Q: A phenylalanine on a target loop, with the binder's helix and strands gathered around it, marks this site. The target is a GyrI-like domain-containing protein from Succinivibrio, possibly just one domain of it: MKVKFENVPNMKLAGFQTRASFDNASKFLPEFWKNCFSANLEKLYSNGYKAKDAFEEFLIKSRVGSFGCSVSVNENEFDYLICGEVSNDKVPDNLSVADIPSGLYAKVTCTGAVPESITSALNWIFKEYLPGNPEIEFRNAPVLEYYPQGDCFDLAYQCELWIPVTKK

The starting minibinder, our first parent, has 82 residues: MEVYSGFAIGLLLYIRDNKPGVELSKEEAEKLIEKAKEEKPEKFREVDSAELDVWIIHDNGSVVYYIKEKGSDRVKAVIVER

This is the structural model for those sequences.
Amino acid sequence: MKVKFENVPNMKLAGFQTRASFDNASKFLPEFWKNCFSANLEKLYSNGYKAKDAFEEFLIKSRVGSFGCSVSVNENEFDYLICGEVSNDKVPDNLSVADIPSGLYAKVTCTGAVPESITSALNWIFKEYLPGNPEIEFRNAPVLEYYPQGDCFDLAYQCELWIPVTKK
Amino acid sequence: MEVYSGFAIGLLLYIRDNKPGVELSKEEAEKLIEKAKEEKPEKFREVDSAELDVWIIHDNGSVVYYIKEKGSDRVKAVIVER
């Protein structure tokens, strides 16, 4: 696993939000992604597609779908956003916003086809790397999944996990 | 804590439900998948999740997805041009 530590400035993410539980996330989140692909994302990122209105222009400009964002709500639940980074544009009223505070992140590069590449990285960082590290620990801030454009089932595909951390 | 990526499985569910394809029996699909795995092992990919068994073959200029729900005897074959 390749880990880089980086201080990330404040980020504003906007997108589609749902509430999930840790008990059902493995079935619920795939369905949430599927519904987003059906409703918006597949057509928006197809070759030659032209935005039909300002809402679609916002989704494309912000690259909604490039990030998955998990925000803890309580011990059993979290809010999940399928989202993208907002620059200076006004966020449409029907989208949710996650304000990501600046701070230190462990950025894990996940090489290989998803879901195995990212699942392996998640297990490694939370079960081996962080528990064995005397100097850093998980920080209470959103966990980010970054999916760059490309064929995510390709063996050379790279995505990233951004794990909020802090020094002890 | 078990954490799963919803992105890839969600995309596969989308492909199954929204792209045109051919419905195959489990036996028909297994023969095609075995043949593809033998002929082009470096272009062959398996995805295993709580809900799906998926086989992906990267062919020249296209990708073939074989998508099966766990417990089903039906497999959908979808070809996507790239």

How does it sit?

A: Its first helix lies along the target's P30, W33, K34 and F37, and helps its strands enclose that phenylalanine, F153. Its N-terminal loop reaches the target's F22 and L122. Every structure and outcome here is computed, not measured.

Q: What is the predicted binding consequence of Y4F with V47K?

A: Negligible. Binder residue 4 keeps the target's S26 and adds A25 and P30, while K47 trades packing on P115 for a salt bridge with E116. The new contacts bring no net gain, so the parent stays.

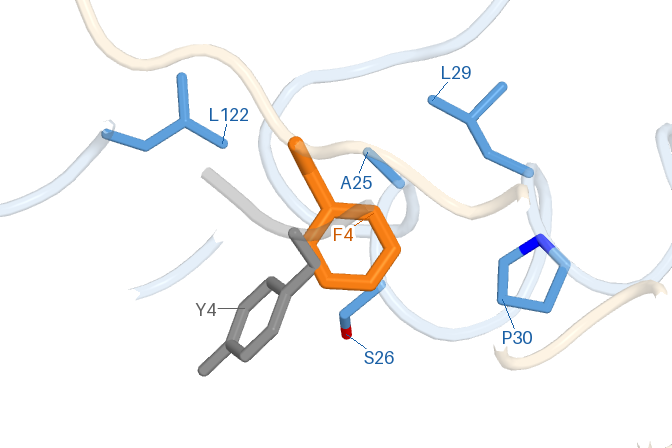
Y4F near the target's A25, S26 and P30, with the old side chain gray, the new one orange and target residues blue. Throughout, dashed lines are the polar contacts of just the one model drawn; only those that persist from model to model count as bonds in the text.

Q: Briefly: G10W and predicted binding?

A: Impairs it severely. The binder's G10 only grazes the target's P30, W33, K34 and F37, and with tryptophan there, no reliable pose emerges. The helix probably lies too close to admit a large ring.

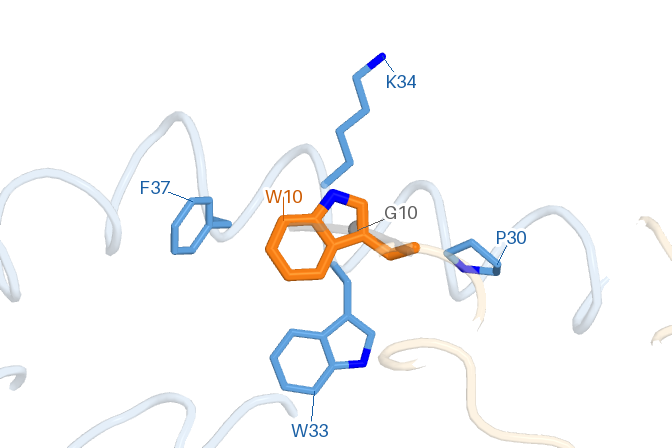
G10W with the target's P30, W33, K34 and F37.

Q: Is G10I with N18Q expected to hurt or help?

A: Hurt, badly. The parent's N18 hydrogen-bonds to the target's S38, but the variant cannot be placed with confidence. Branched isoleucine may crowd the target helix, though the two mutations can't be separated.

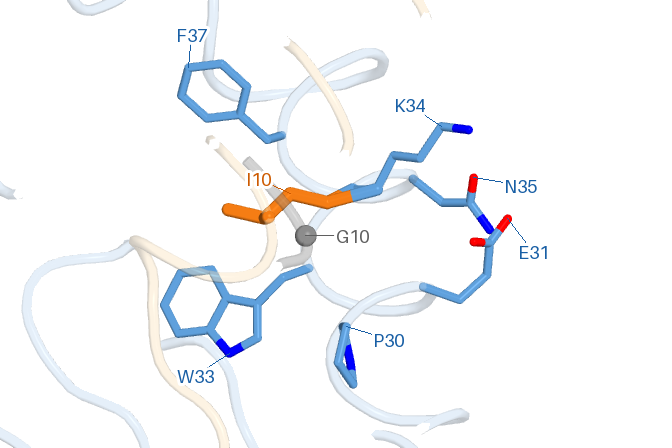
G10I beside the target's P30, W33 and K34.

Q: Describe the modelled effect of G6D with G10F.

A: A steep decline, with no dependable pose. The binder's G6 brushes the target's L29, P30 and W33, a nonpolar patch likely to suit aspartate poorly, while phenylalanine adds bulk at 10. Either could be responsible.

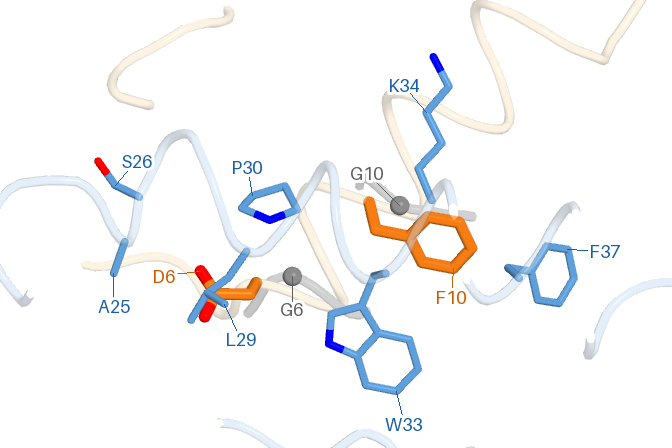
G6D and G10F against the target's L29, P30, W33 and F37.

Q: G10A and predicted binding, in brief?

A: Much weaker, and the pose is uncertain. Alanine normally favors a helix more than glycine does, so the likely trouble is space: even a methyl group seems too much against the target's P30, W33 and K34.

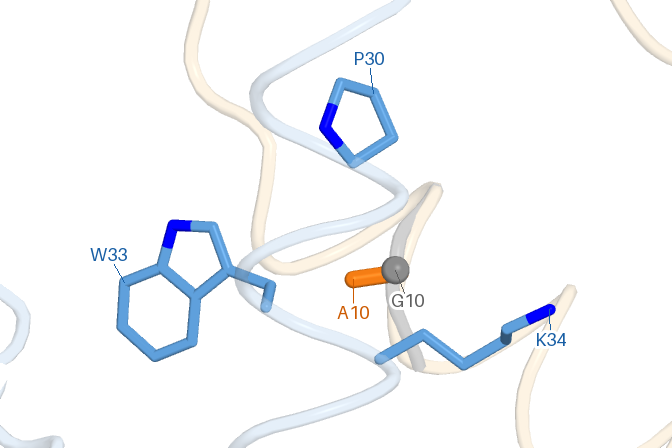
G10A facing the target's P30, W33 and K34.

Q: Do predictions have S5I with H58F hurting or helping?

A: Neither. Binder residue 5 gives up its hydrogen bond to the target's Y147 and packs on P115. F58 rests against F153 and D154, which histidine only skims, and the binder's M1 leaves F22. Gains and losses may cancel, and the parent is unchanged.

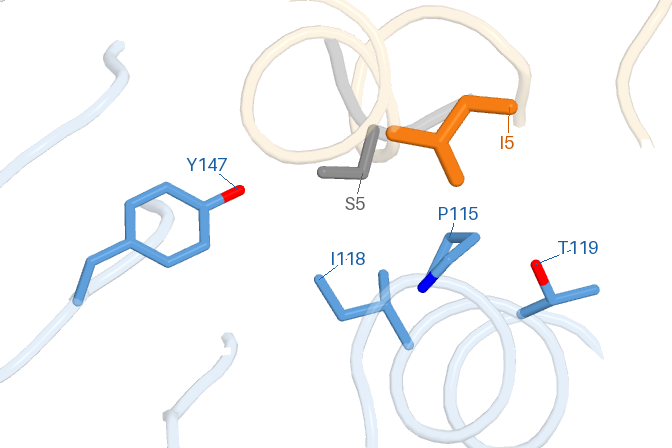
S5I near the target's P115, I118 and Y147.

Q: A verdict on the computed effect of L12T with E42T?

A: Minimal. The binder's L12 lies against the target's F153, whereas the shorter threonine just brushes P115. The binder's E42 hardly reaches L155, and T42 has no steady contact. Other binder residues around F153 may make L12 dispensable. The parent stays.

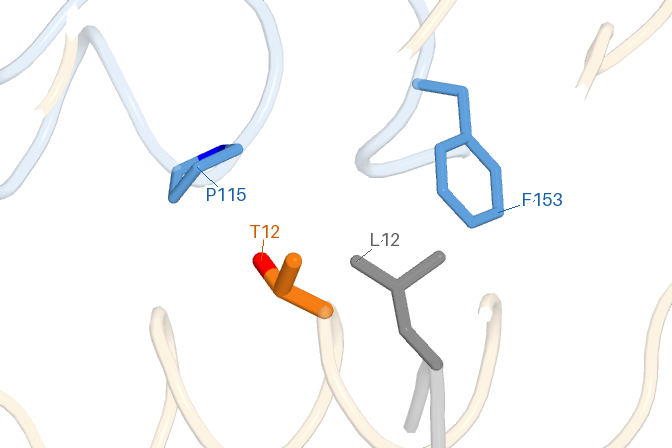
L12T with the target's P115 and F153.

Q: Briefly, G10S with Y65L and predicted binding?

A: Greatly impaired, with no trustworthy pose. Leucine replaces a binder ring that packs on the target's F153, and serine puts a side chain where tryptophan and alanine each fare poorly. This variant can't apportion the blame.

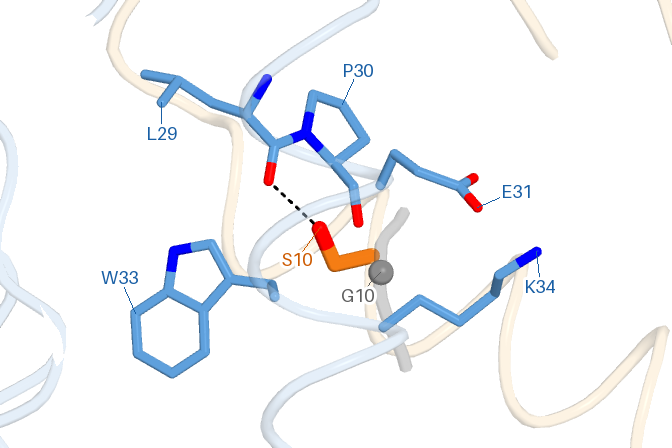
G10S near the target's P30, W33 and K34.

Q: Say whether G10N should hurt or help, going by the predictions.

A: It hurts greatly, and the binder again has no convincing placement. Polar asparagine fares like the nonpolar replacements, which suggests that size matters more than chemistry beside the target's W33.

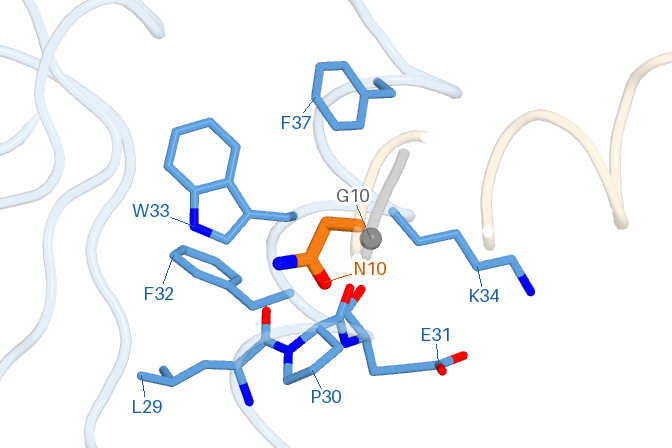
G10N, laid onto the parent's pose, near the target's P30, W33 and K34.

Q: And the predicted consequence of G6M?

A: Decline. Methionine packs on the target's S26, L29 and P30, where glycine makes only glancing contact, but the binder's M1 loses F22 and its V3 loses L122. The added bulk may displace the N-terminal loop. The starting design remains the parent.

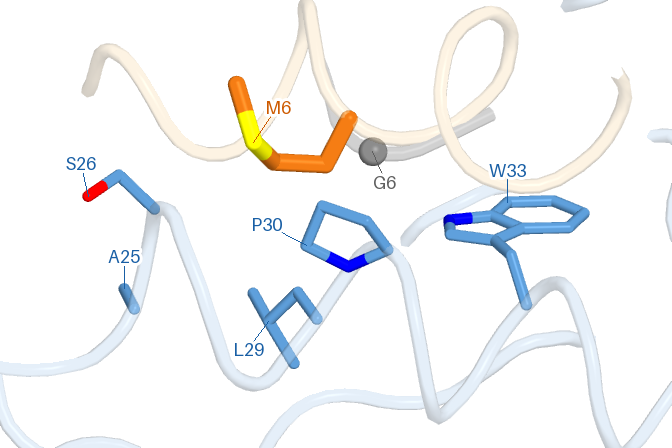
G6M against the target's S26, L29 and P30.

Q: In short, V3Y and modelled binding?

A: Improves it. The binder's valine packs on the target's L122; tyrosine keeps that and reaches F22, S70, F126 and V143. The ring plausibly fills a largely hydrophobic pocket more fully. The binder's R82 also gains a salt bridge with D151. This variant becomes the parent.

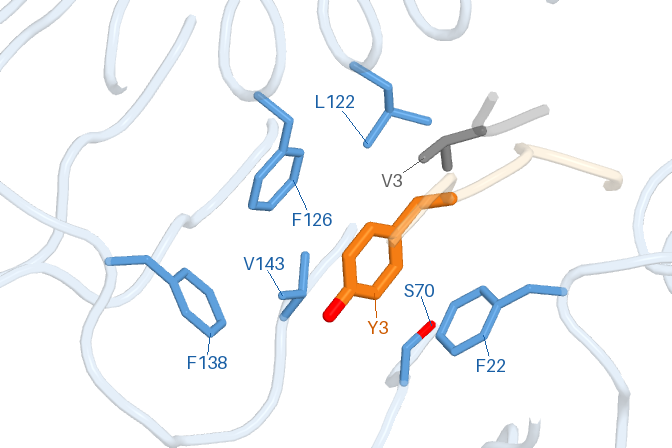
V3Y among the target's F22, S70, L122, F126 and V143.

Q: Is I9W with D17W predicted to hurt or help?

A: Hurt, heavily, leaving no credible pose. The parent's I9 fits between the target's P30 and P115, and its D17 forms a salt bridge with K34. Crowding at 9, the lost charge pair or both could explain it. V3Y remains the parent.

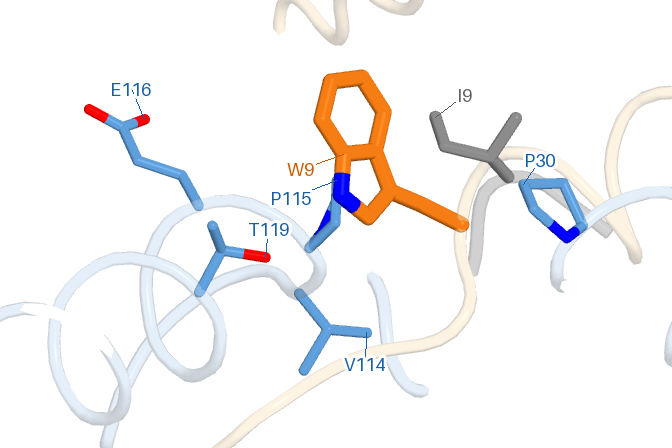
I9W, laid onto the parent's pose, near the target's P30 and P115.

Q: Sum up the computed effect of F7R with E51L.

A: Improvement. The binder's R7 loses the target's C152 but keeps W33, F37 and Y147, and arginine's flat, charged tip can suit aromatic rings. L51 packs on K27 and P30, where glutamate barely reaches K27, and the binder's A50 now meets K27 too. Neither mutation is isolated, and both join V3Y in the new parent.

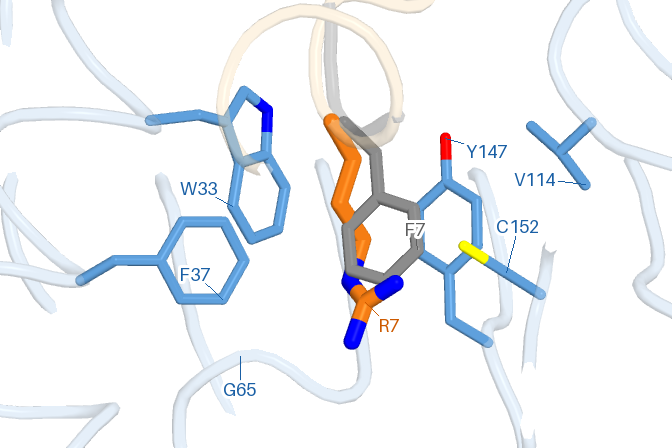
F7R beside the target's W33, F37 and Y147.

Q: Briefly: G10S alone on this parent, and predicted binding?

A: Impairs it sharply. This time there is a pose, with serine pressed against the target's P30, W33 and K34. The binder's Y3 loses F22, S70 and V143 and shifts to N123. Even this small side chain apparently pushes the binder out of position, so the parent keeps glycine.

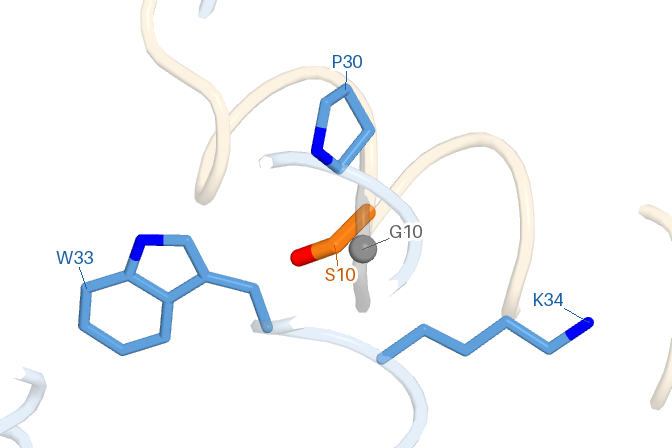
G10S with the target's P30, W33 and K34.

Q: Does A50E hurt or help in the predictions?

A: Neither. Like alanine, the binder's new glutamate packs on the target's K27, and it adds a salt bridge there and a hydrogen bond to S26. Such bonds may gain little in competition with water. It isn't carried forward.

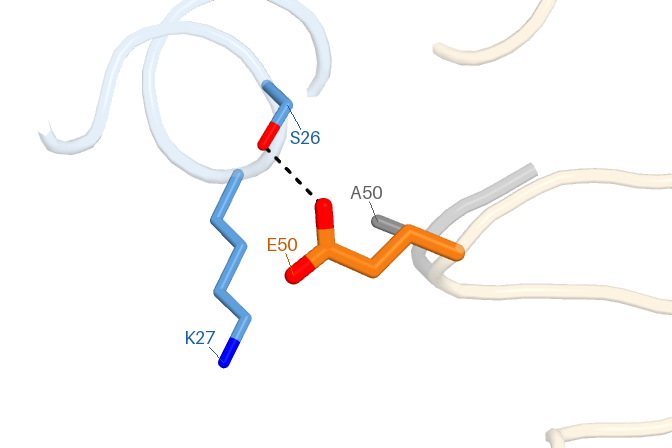
A50E near the target's S26 and K27.

Q: A word on the predicted consequence of Y3V with R45H?

A: Improvement. Back to valine, binder residue 3 gives up the target's F22, S70 and F126, keeps V143 and meets L122, while the binder's M1 settles on S70, S72 and F138. H45 retains arginine's packing on A113 and L155 and adds a hydrogen bond to E116. Since tyrosine helps on the starting design, histidine or the repositioned M1 may be compensating, but neither mutation appears alone on this parent. This variant is the new parent.

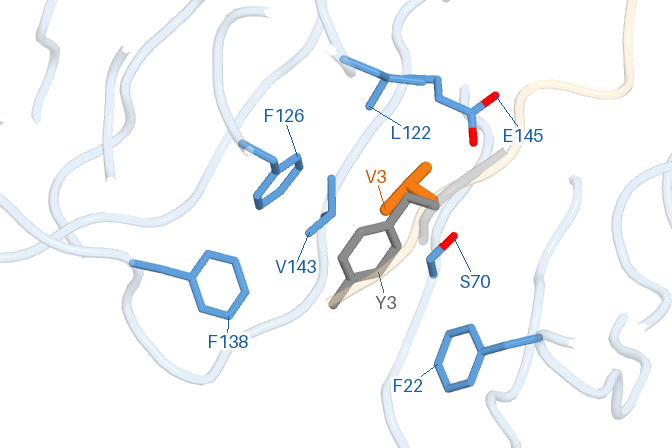
Y3V among the target's F22, L122, F126 and V143.

Q: Briefly, H45Y with V63K and modelled binding?

A: Little effect. The binder's Y45 replaces histidine's hydrogen bond to the target's E116 with bonds to the backbone of A113, V114 and E116. K63 forms a salt bridge with D151, which valine scarcely touches. The binder's M1 loses S70, S72 and F138, perhaps offsetting those gains. The parent stays.

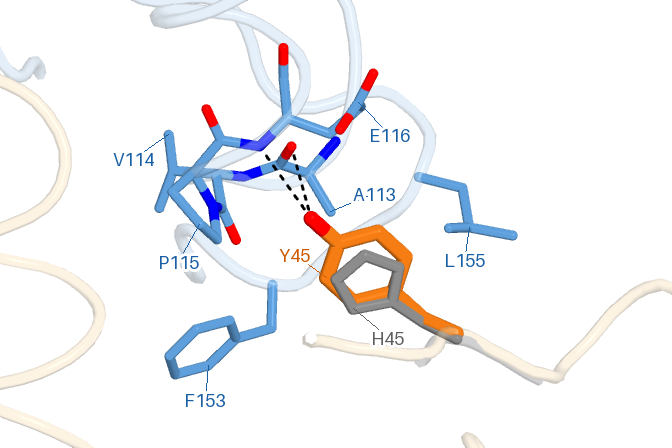
H45Y along the target's A113, V114, E116 and L155.

Q: Which design comes out best overall?

A: The parent carrying F7R, R45H and E51L, with valine restored at 3. It has a confident interface and is predicted to bind far better than the start: MEVYSGRAIGLLLYIRDNKPGVELSKEEAEKLIEKAKEEKPEKFHEVDSALLDVWIIHDNGSVVYYIKEKGSDRVKAVIVER

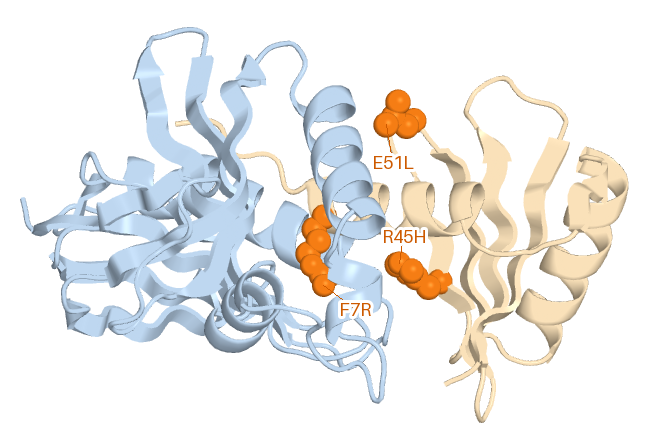
The final complex, with the target pale blue, the binder pale orange and side chains that differ from the start as orange spheres.

Q: What does this target want from a binder?

A: Above all, the predictions favor glycine at binder position 10, letting the helix lie close to the target's P30, W33 and K34. They also prefer glycine to methionine at 6.

The favored design surrounds the target's F153 with nonpolar and aromatic side chains, including A8, L11, I56 and Y65. It sets I9 against P30, pairs D17 with K34 and offers Y147 a hydrogen bond from S5. A long or aromatic side chain at 7 covers W33, F37 and Y147. The hydrophobic pocket around L122 and V143 takes tyrosine at 3, or valine with M1 alongside. A hydrogen-bonding ring at 45 suits E116, and leucine at 51 suits K27 and P30, though both arrive with partner mutations.

The predictions argue against any side chain at 10, bulk at 6 and tryptophans at 9 and 17 together. Extra salt bridges to the target's K27, E116 or D151 bring no clear predicted gain in the variants that introduce lysine or glutamate there.